Designing a minibinder against a clostridial MarR family regulator

The target was a DNA-binding transcriptional regulator of the MarR family from Clostridia.

Target sequence: MAEVSGQKIAELFFDLRVNMSFWSKLHLEQVFSINGKGEEEKLTMQQFHFLLCIRDLGLDTVSKISNSLYLSKSSASLSIAKMEEKGFIQKQSPSKDDDGRKIYLRLTEKGESALKTTENSLMGITSGYFDSFAEEKKQALCHHLKAINQLILSGGTIK

Starting binder sequence: SSPAQTFFRDSLLADFEAFDLRERGAGEEEFERMLKKWDSVLRIFVEKHPEYRKKKEIFMFFLR

In silico complex, binder last:
Amino acid sequence: MAEVSGQKIAELFFDLRVNMSFWSKLHLEQVFSINGKGEEEKLTMQQFHFLLCIRDLGLDTVSKISNSLYLSKSSASLSIAKMEEKGFIQKQSPSKDDDGRKIYLRLTEKGESALKTTENSLMGITSGYFDSFAEEKKQALCHHLKAINQLILSGGTIK
Amino acid sequence: SSPAQTFFRDSLLADFEAFDLRERGAGEEEFERMLKKWDSVLRIFVEKHPEYRKKKEIFMFFLR
């Protein structure tokens, strides 16, 4: 085929998006605990998300979490209390200048470790999947992924 | 954590939630609430990492 339509490319692009989501659900969902059962150090998806929000987005108060995640304050407070009880987060005393008017949330060492373990599991499963490929297949996939990222996300100026 | 890792993890969680809502036939109001949540979370992220603005817009389009 000498010519490819934008409609054909759009169909393939949407297919890729769906296939990547399905792949992630099939292979990566197992990293998380369901309803806190199983290994005590294993996070639920909600706990993982809360810890990321606190550490990486600075949502370090009940109000910030409630507002940003569209949760009632009581629901956010309950989730926070459970995570504190499990040792993933701790309430931190305000600075002298605040005179105790605000309670800040901070990850504990256990919480930081649980995040790192989860991140390592996600990467380990993903990289292991591709490491099982024949070398020629890995080279081809690497080439195509680079081209997609450069062409579609950055305006299409590279092969 | 790098910004790329943070964005990947957020998008992964959003995909799982969207998948679950579609699978159980969630109503339009519940799905729109999920979209508003993820738009809010990613907007806060983009405020700290403006180079991700286009990536957020593309991701939110596909999350729908």
């Amino acid at each position: 085929m000498a010519e490819v339509s934008g409609q054909k490319i759009a169909e393939l692009f949407f297919d890729l998006r769906v296939n990547m989501s399905f792949w992630s659900k099939l292979h990566l969902e197992q990293v998380f605990s369901i309803n806190g059962k199983g290994e005590e150090e294993k996070l639920t998806m909600q706990q993982f998300h809360f810890l990321l929000c606190i550490r990486d987005l600075g949502l370090d108060t009940v109000s910030k979490i409630s507002n940003s995640l569209y949760l009632s304050k009581s629901s956010a407070s309950l989730s926070i209390a459970k995570m504190e009880e499990k040792g993933f987060i701790q309430k931190q005393s305000p600075s002298k200048d605040d005179d105790g008017r605000k309670i800040y949330l901070r990850l504990t060492e256990k919480g930081e470790s649980a995040l790192k373990t989860t991140e390592n599991s996600l990467m380990g499963i993903t990289s292991g999947y591709f490491d099982s490929f024949a070398e020629e297949k890995k080279q081809a996939l690497c080439h195509h992924l680079k081209a997609i990222n450069q062409l579609i996300l950055s305006g299409g100026t590279i092969k | 954590s790098s910004p790329a890792q943070t964005f990947f993890r957020d998008s992964l969680l959003a995909d799982f939630e969207a998948f679950d809502l579609r699978e159980r036939g969630a109503g339009e109001e519940e799905f729109e609430r999920m979209l508003k949540k993820w738009d809010s979370v990613l907007r806060i992220f983009v405020e700290k990492h403006p180079e991700y603005r286009k990536k957020k817009e593309i991701f939110m389009f596909f999350l729908r």

All structures and mutation effects came from computation and interface scoring, and none was measured experimentally.

1. The first mutation, F16V, shrank a ring in the binder's first helix that lay against the target's Ser24, Lys25, Leu28, Glu29, Phe32 and Met45. The variant was inferior to the starting design by the score, and the binder could no longer be placed reliably. Valine was probably too small to cover this broad patch.

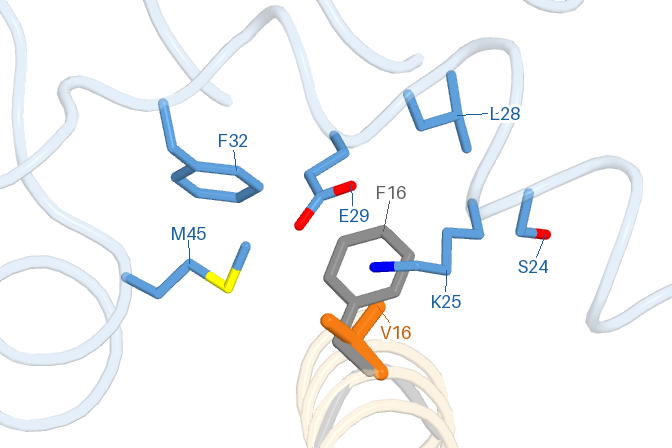
F16V overlaid on the earlier pose, with the old side chain gray, the new one orange, and target residues including Lys25, Leu28 and Met45 blue. Only one of the repeated predictions is pictured each time, with dashes for its possible hydrogen bonds; the text counts only contacts that most of the models share.

2. D20N removed the charge from a first-helix aspartate that had no stable contact with the target. By the score this was inferior, and the modelled binding arrangement became uncertain. The contacts did not explain the loss.

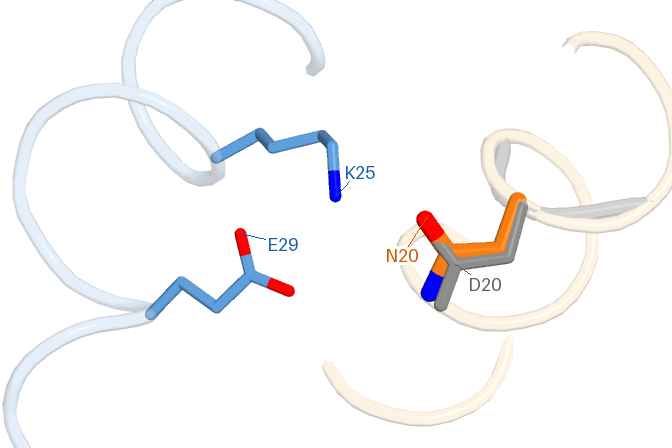
D20N overlaid on the earlier pose, near target Lys25 and Glu29.

3. In the binder's second helix, S40H replaced a serine that hydrogen-bonded to the backbone of target Ser68. The result was inferior by the score, with no dependable model of the complex. Histidine probably could not reproduce the small hydroxyl's bond.

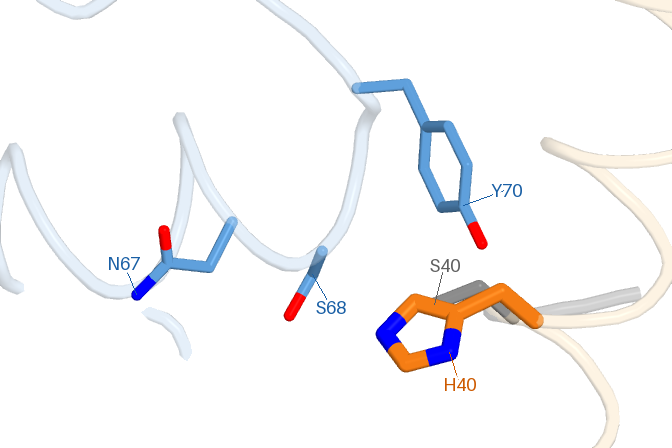
S40H beside target Asn67, Ser68 and Tyr70.

4. K36F exchanged a second-helix lysine, which rested on target Tyr70, for an aromatic ring. It scored as inferior and left the binder's position unresolved. The site may have needed lysine's charge or flexibility.

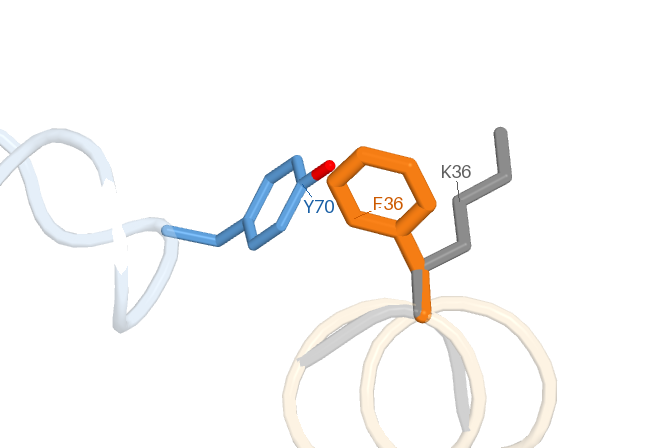
K36F overlaid on the earlier pose, beside target Tyr70.

5. L13V shortened a first-helix leucine nestled against the target's Met45, Phe48 and His49. The score was essentially unchanged, so the starting design remained the best design so far. Valine reached the same partners, suggesting that a smaller nonpolar side chain sufficed.

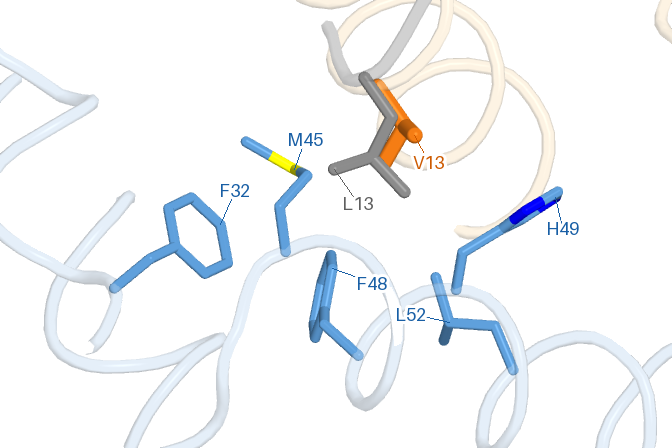
L13V among target Phe32, Met45, Phe48, His49 and Leu52.

6. S40W put tryptophan in place of the binder serine bonded to the backbone of target Ser68. This variant was inferior by the score and gave no trustworthy placement. As with histidine, losing the hydroxyl was a likely cause, perhaps compounded by bulk.

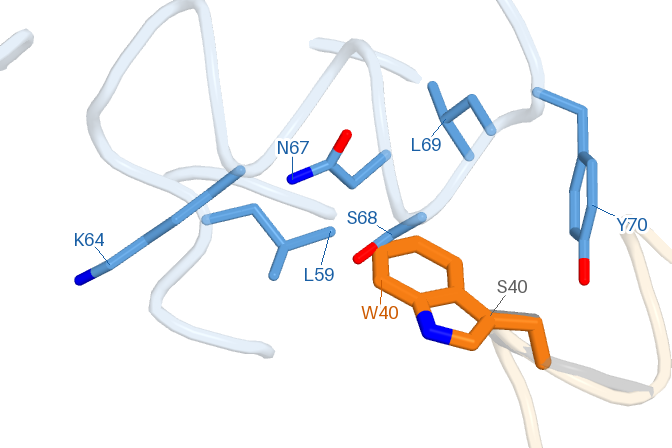
S40W overlaid on the earlier pose, near target residues including Ser68, Leu69 and Tyr70.

7. D10F replaced a first-helix aspartate that only grazed the target's His49 and Leu52. It was far superior by the score and became the best design so far. The new ring settled against target His49, Leu52, Cys53 and Leu57, probably burying a largely nonpolar surface ill suited to a carboxylate. The gain came despite the loss of binder Arg9's salt bridge to target Asp56 and binder Lys48's hydrogen bond to the backbone of target Leu57.

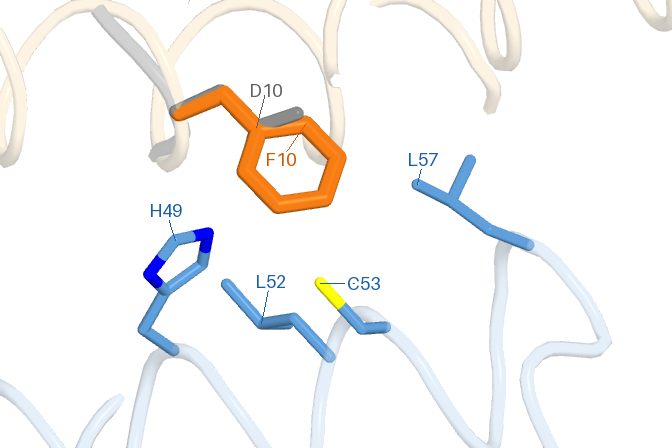
D10F with target His49, Leu52, Cys53 and Leu57.

8. With Phe10 carried forward, V41I enlarged a second-helix valine that lightly brushed target His49, Leu57 and Leu69. The score ranked it inferior to the best design so far. Isoleucine did make firmer contact with target Leu69, so the contacts offered no clear explanation.

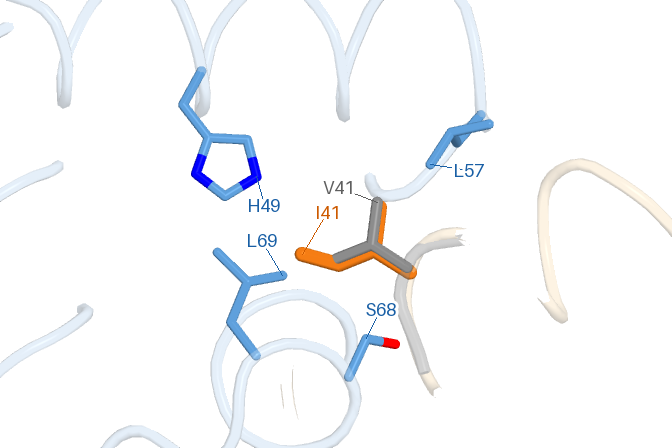
V41I near target His49, Leu57, Ser68 and Leu69.

9. D20E lengthened binder Asp20, which by now formed a salt bridge with target Lys25 while sitting near the negative charge of target Glu29. The two designs were comparable by the score, and aspartate stayed. Glutamate held no lasting contact, so losing an attraction and a repulsion together may have balanced out.

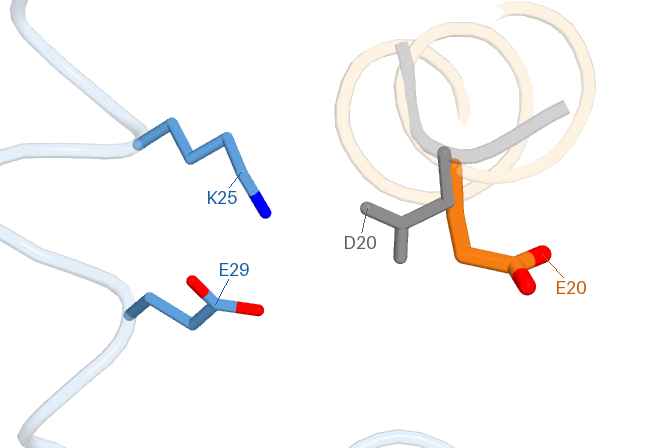
D20E near target Lys25 and Glu29.

10. T6Y introduced a large ring in the first helix, where threonine both touched and hydrogen-bonded to target Asp56. The variant was far inferior by the score. Tyrosine still leaned on Asp56 but lacked the hydrogen bond, and binder Phe10 lost contact with target Cys53. The extra bulk likely disturbed the neighboring packing as well as the polar interaction.

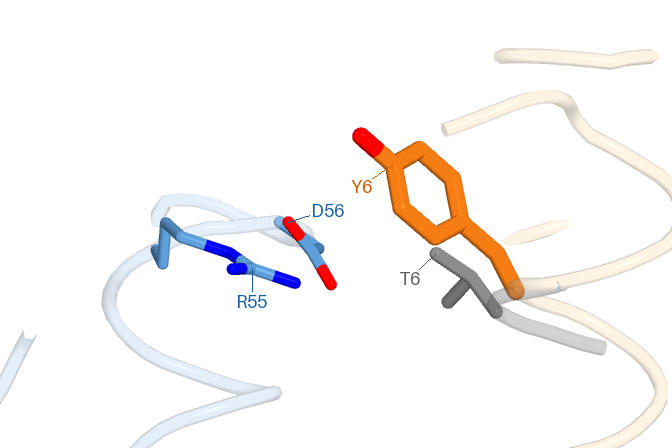
T6Y beside target Arg55 and Asp56.

11. F10T swapped the binder ring covering target His49, Leu52, Cys53 and Leu57 for a small polar side chain. By the score it was inferior. Threonine made no persistent contact, and binder Ile44 came away from target Leu57. Together with the original aspartate, this suggested that the patch called for a large hydrophobic residue, and that removing the charge was not enough.

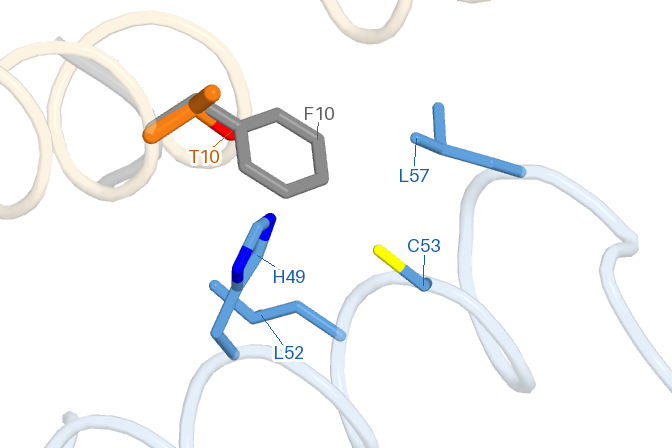
F10T with target His49, Leu52, Cys53 and Leu57.

12. K36R substituted arginine for the binder lysine lying on target Tyr70. It scored about level and was not adopted. Arginine only skimmed the tyrosine, which, given the phenylalanine result, hinted that a flexible, positive side chain mattered more than close packing.

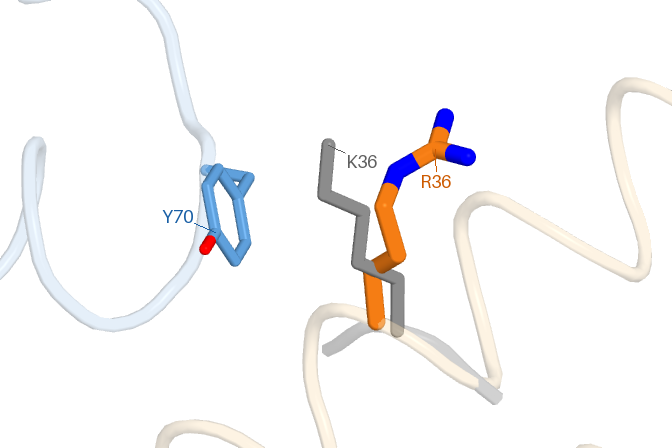
K36R beside target Tyr70.

13. D20T placed a neutral hydroxyl where binder Asp20 paired with target Lys25, close to target Glu29. The score hardly moved, and aspartate was again retained. Threonine hydrogen-bonded to Lys25, plausibly trading the salt bridge for a milder attraction without the repulsion.

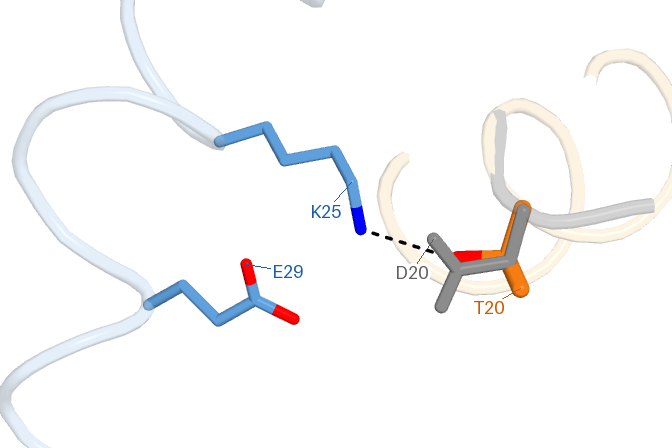
D20T near target Lys25 and Glu29.

14. F45K put a charge on the second helix, where phenylalanine met target Leu57. The outcome was inferior by the score. Lysine still reached Leu57, but a slender, charged chain was probably a poorer partner for leucine than a nonpolar ring.

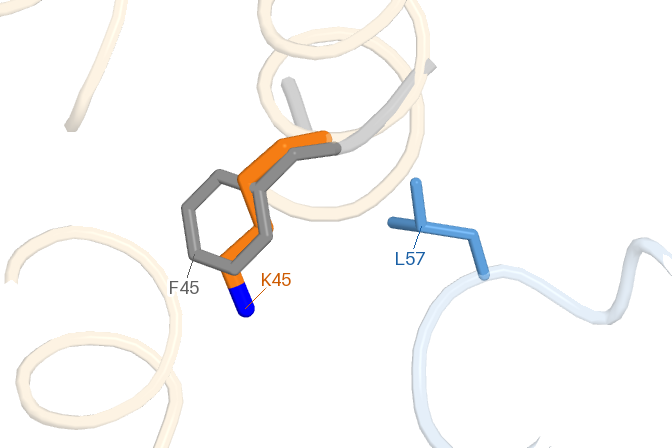
F45K beside target Leu57.

15. K55N altered a lysine in the binder's third helix that had no consistent partner on the target. The variant proved superior by the score and became the best design so far. Asparagine found no regular partner either, while binder Asp20 lost both its salt bridge to target Lys25 and its proximity to target Glu29. These contacts did not account for the improvement.

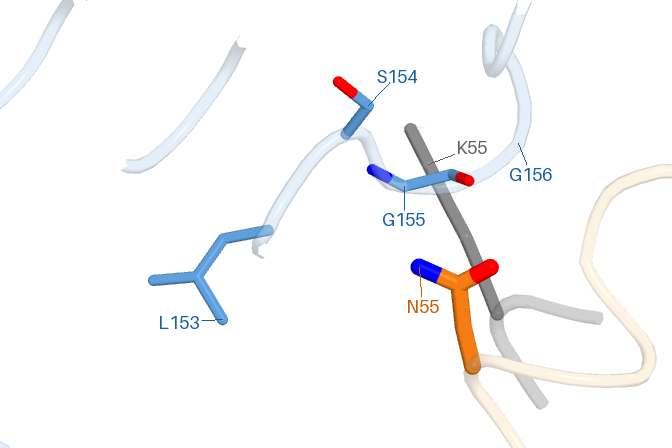
K55N with target Leu153, Ser154, Gly155 and Gly156.

16. In the design carrying Phe10 and Asn55, S40V replaced the serine that bonded to the backbone of target Ser68 and now also touched target Tyr70. It was inferior by the score. Valine lay against both residues and binder Lys37 gained contact with Tyr70, but the hydrogen bond was gone. All three replacements of this serine thus pointed to the value of its small hydroxyl.

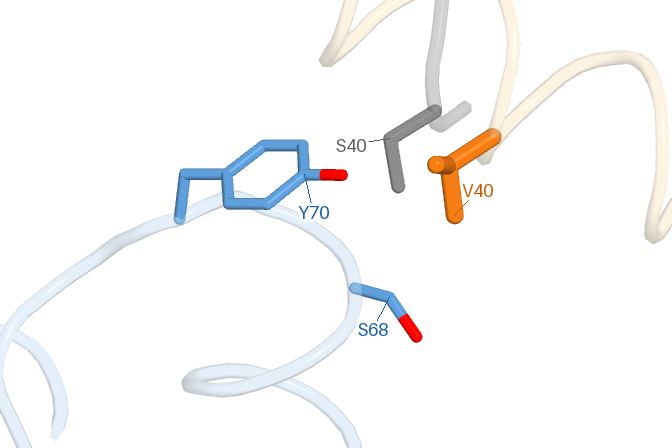
S40V beside target Ser68 and Tyr70.

17. L13H brought a polar ring to the site where the binder's leucine met target Met45, Phe48 and His49. The score judged it far inferior. Histidine kept Met45 and His49 and hydrogen-bonded to the latter, and binder Val41 also gained contact with His49, but the contact with target Phe48 disappeared. Since valine had preserved that contact and was tolerated, nonpolar packing here seemed worth more than an added hydrogen bond.

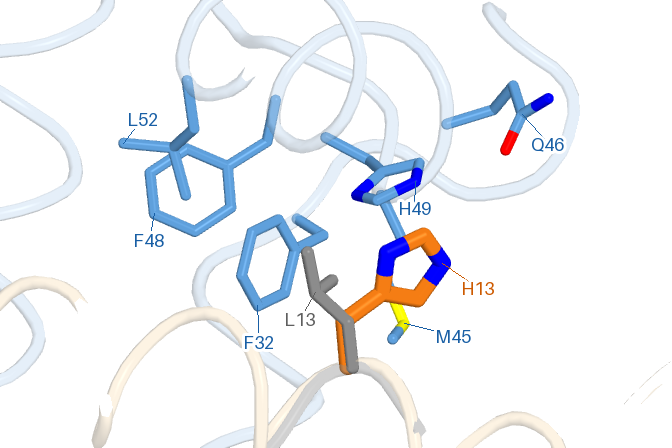
L13H among target residues including Met45, Phe48 and His49.

18. F59L trimmed a third-helix phenylalanine that made only glancing contact with target Arg17. The variant was roughly equivalent by the score and was not kept. Leucine's contact was just as marginal, and binder Asp20 regained its salt bridge to target Lys25 and its closeness to target Glu29. The ring apparently contributed little to the interface.

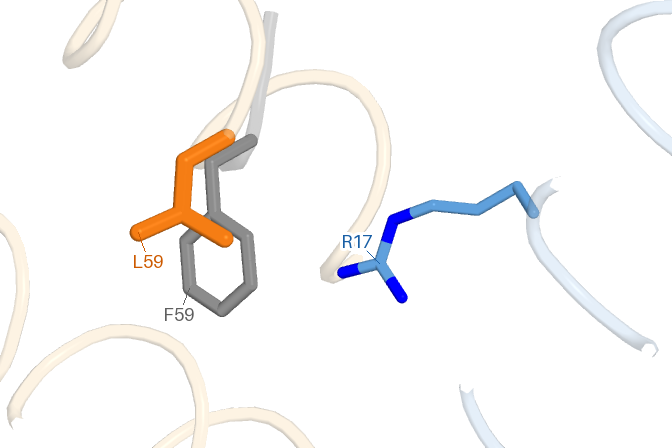
F59L near target Arg17.

19. R9F replaced a first-helix arginine that lay along target Phe48, Leu52 and Glu119, forming a salt bridge with Glu119 but sitting near the positive charge of target Arg55. It was superior by the score and was kept. Phenylalanine retained those packing partners and added target Leu122 and Met123, while binder Phe8 also reached Met123. Binder Asp20 again paired with target Lys25 near Glu29, whereas binder Asp15 lost its salt bridge to target Arg17 and binder Phe16 lost contact with target Phe32. Wider hydrophobic coverage and relief from the repulsion with Arg55 probably outweighed the lost ion pairs.

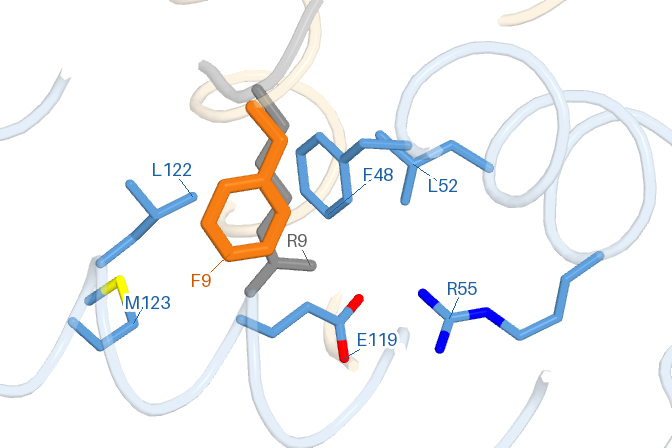
R9F among target Phe48, Leu52, Arg55, Glu119, Leu122 and Met123.

The best design overall combined D10F, K55N and R9F. It was far superior to the start by the score, and its interface was predicted with confidence.

Final binder sequence: SSPAQTFFFFSLLADFEAFDLRERGAGEEEFERMLKKWDSVLRIFVEKHPEYRKNKEIFMFFLR

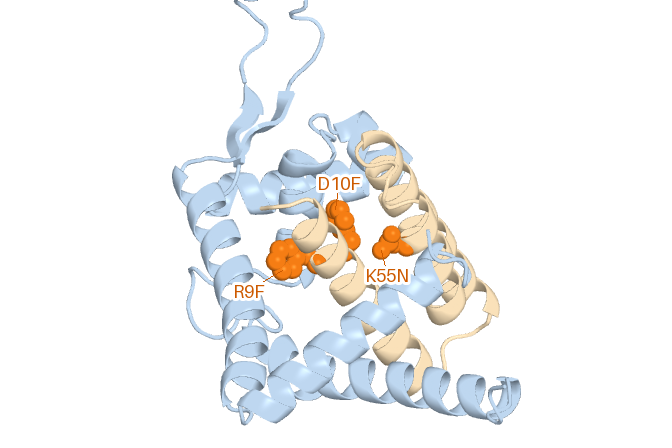
The final complex, with the target pale blue, the binder pale orange, and the side chains changed by R9F, D10F and K55N as orange spheres.

The predictions favored a binder whose first helix presented a broad hydrophobic face: Phe9 toward target Phe48, Leu52, Leu122 and Met123, Phe10 toward target His49, Leu52, Cys53 and Leu57, and Phe16 across the patch around target Leu28. Between them, position 13 suited a nonpolar leucine or valine that reached target Phe48. On the second helix, phenylalanine was preferred at 45, valine at 41, and lysine or arginine at 36. Small hydroxyl residues supplied the favored polar anchors, with binder Thr6 bonding to target Asp56 and binder Ser40 to the backbone of target Ser68. Binder Asn55 was favored for no evident structural reason, and position 20 accepted glutamate or threonine, although asparagine fared poorly in the starting design.

The predictions argued against shrinking the binder's rings at 10 and 16, placing polar or charged groups against the target's nonpolar patches, and trading the hydroxyls at 6 and 40 for bulkier or greasier side chains.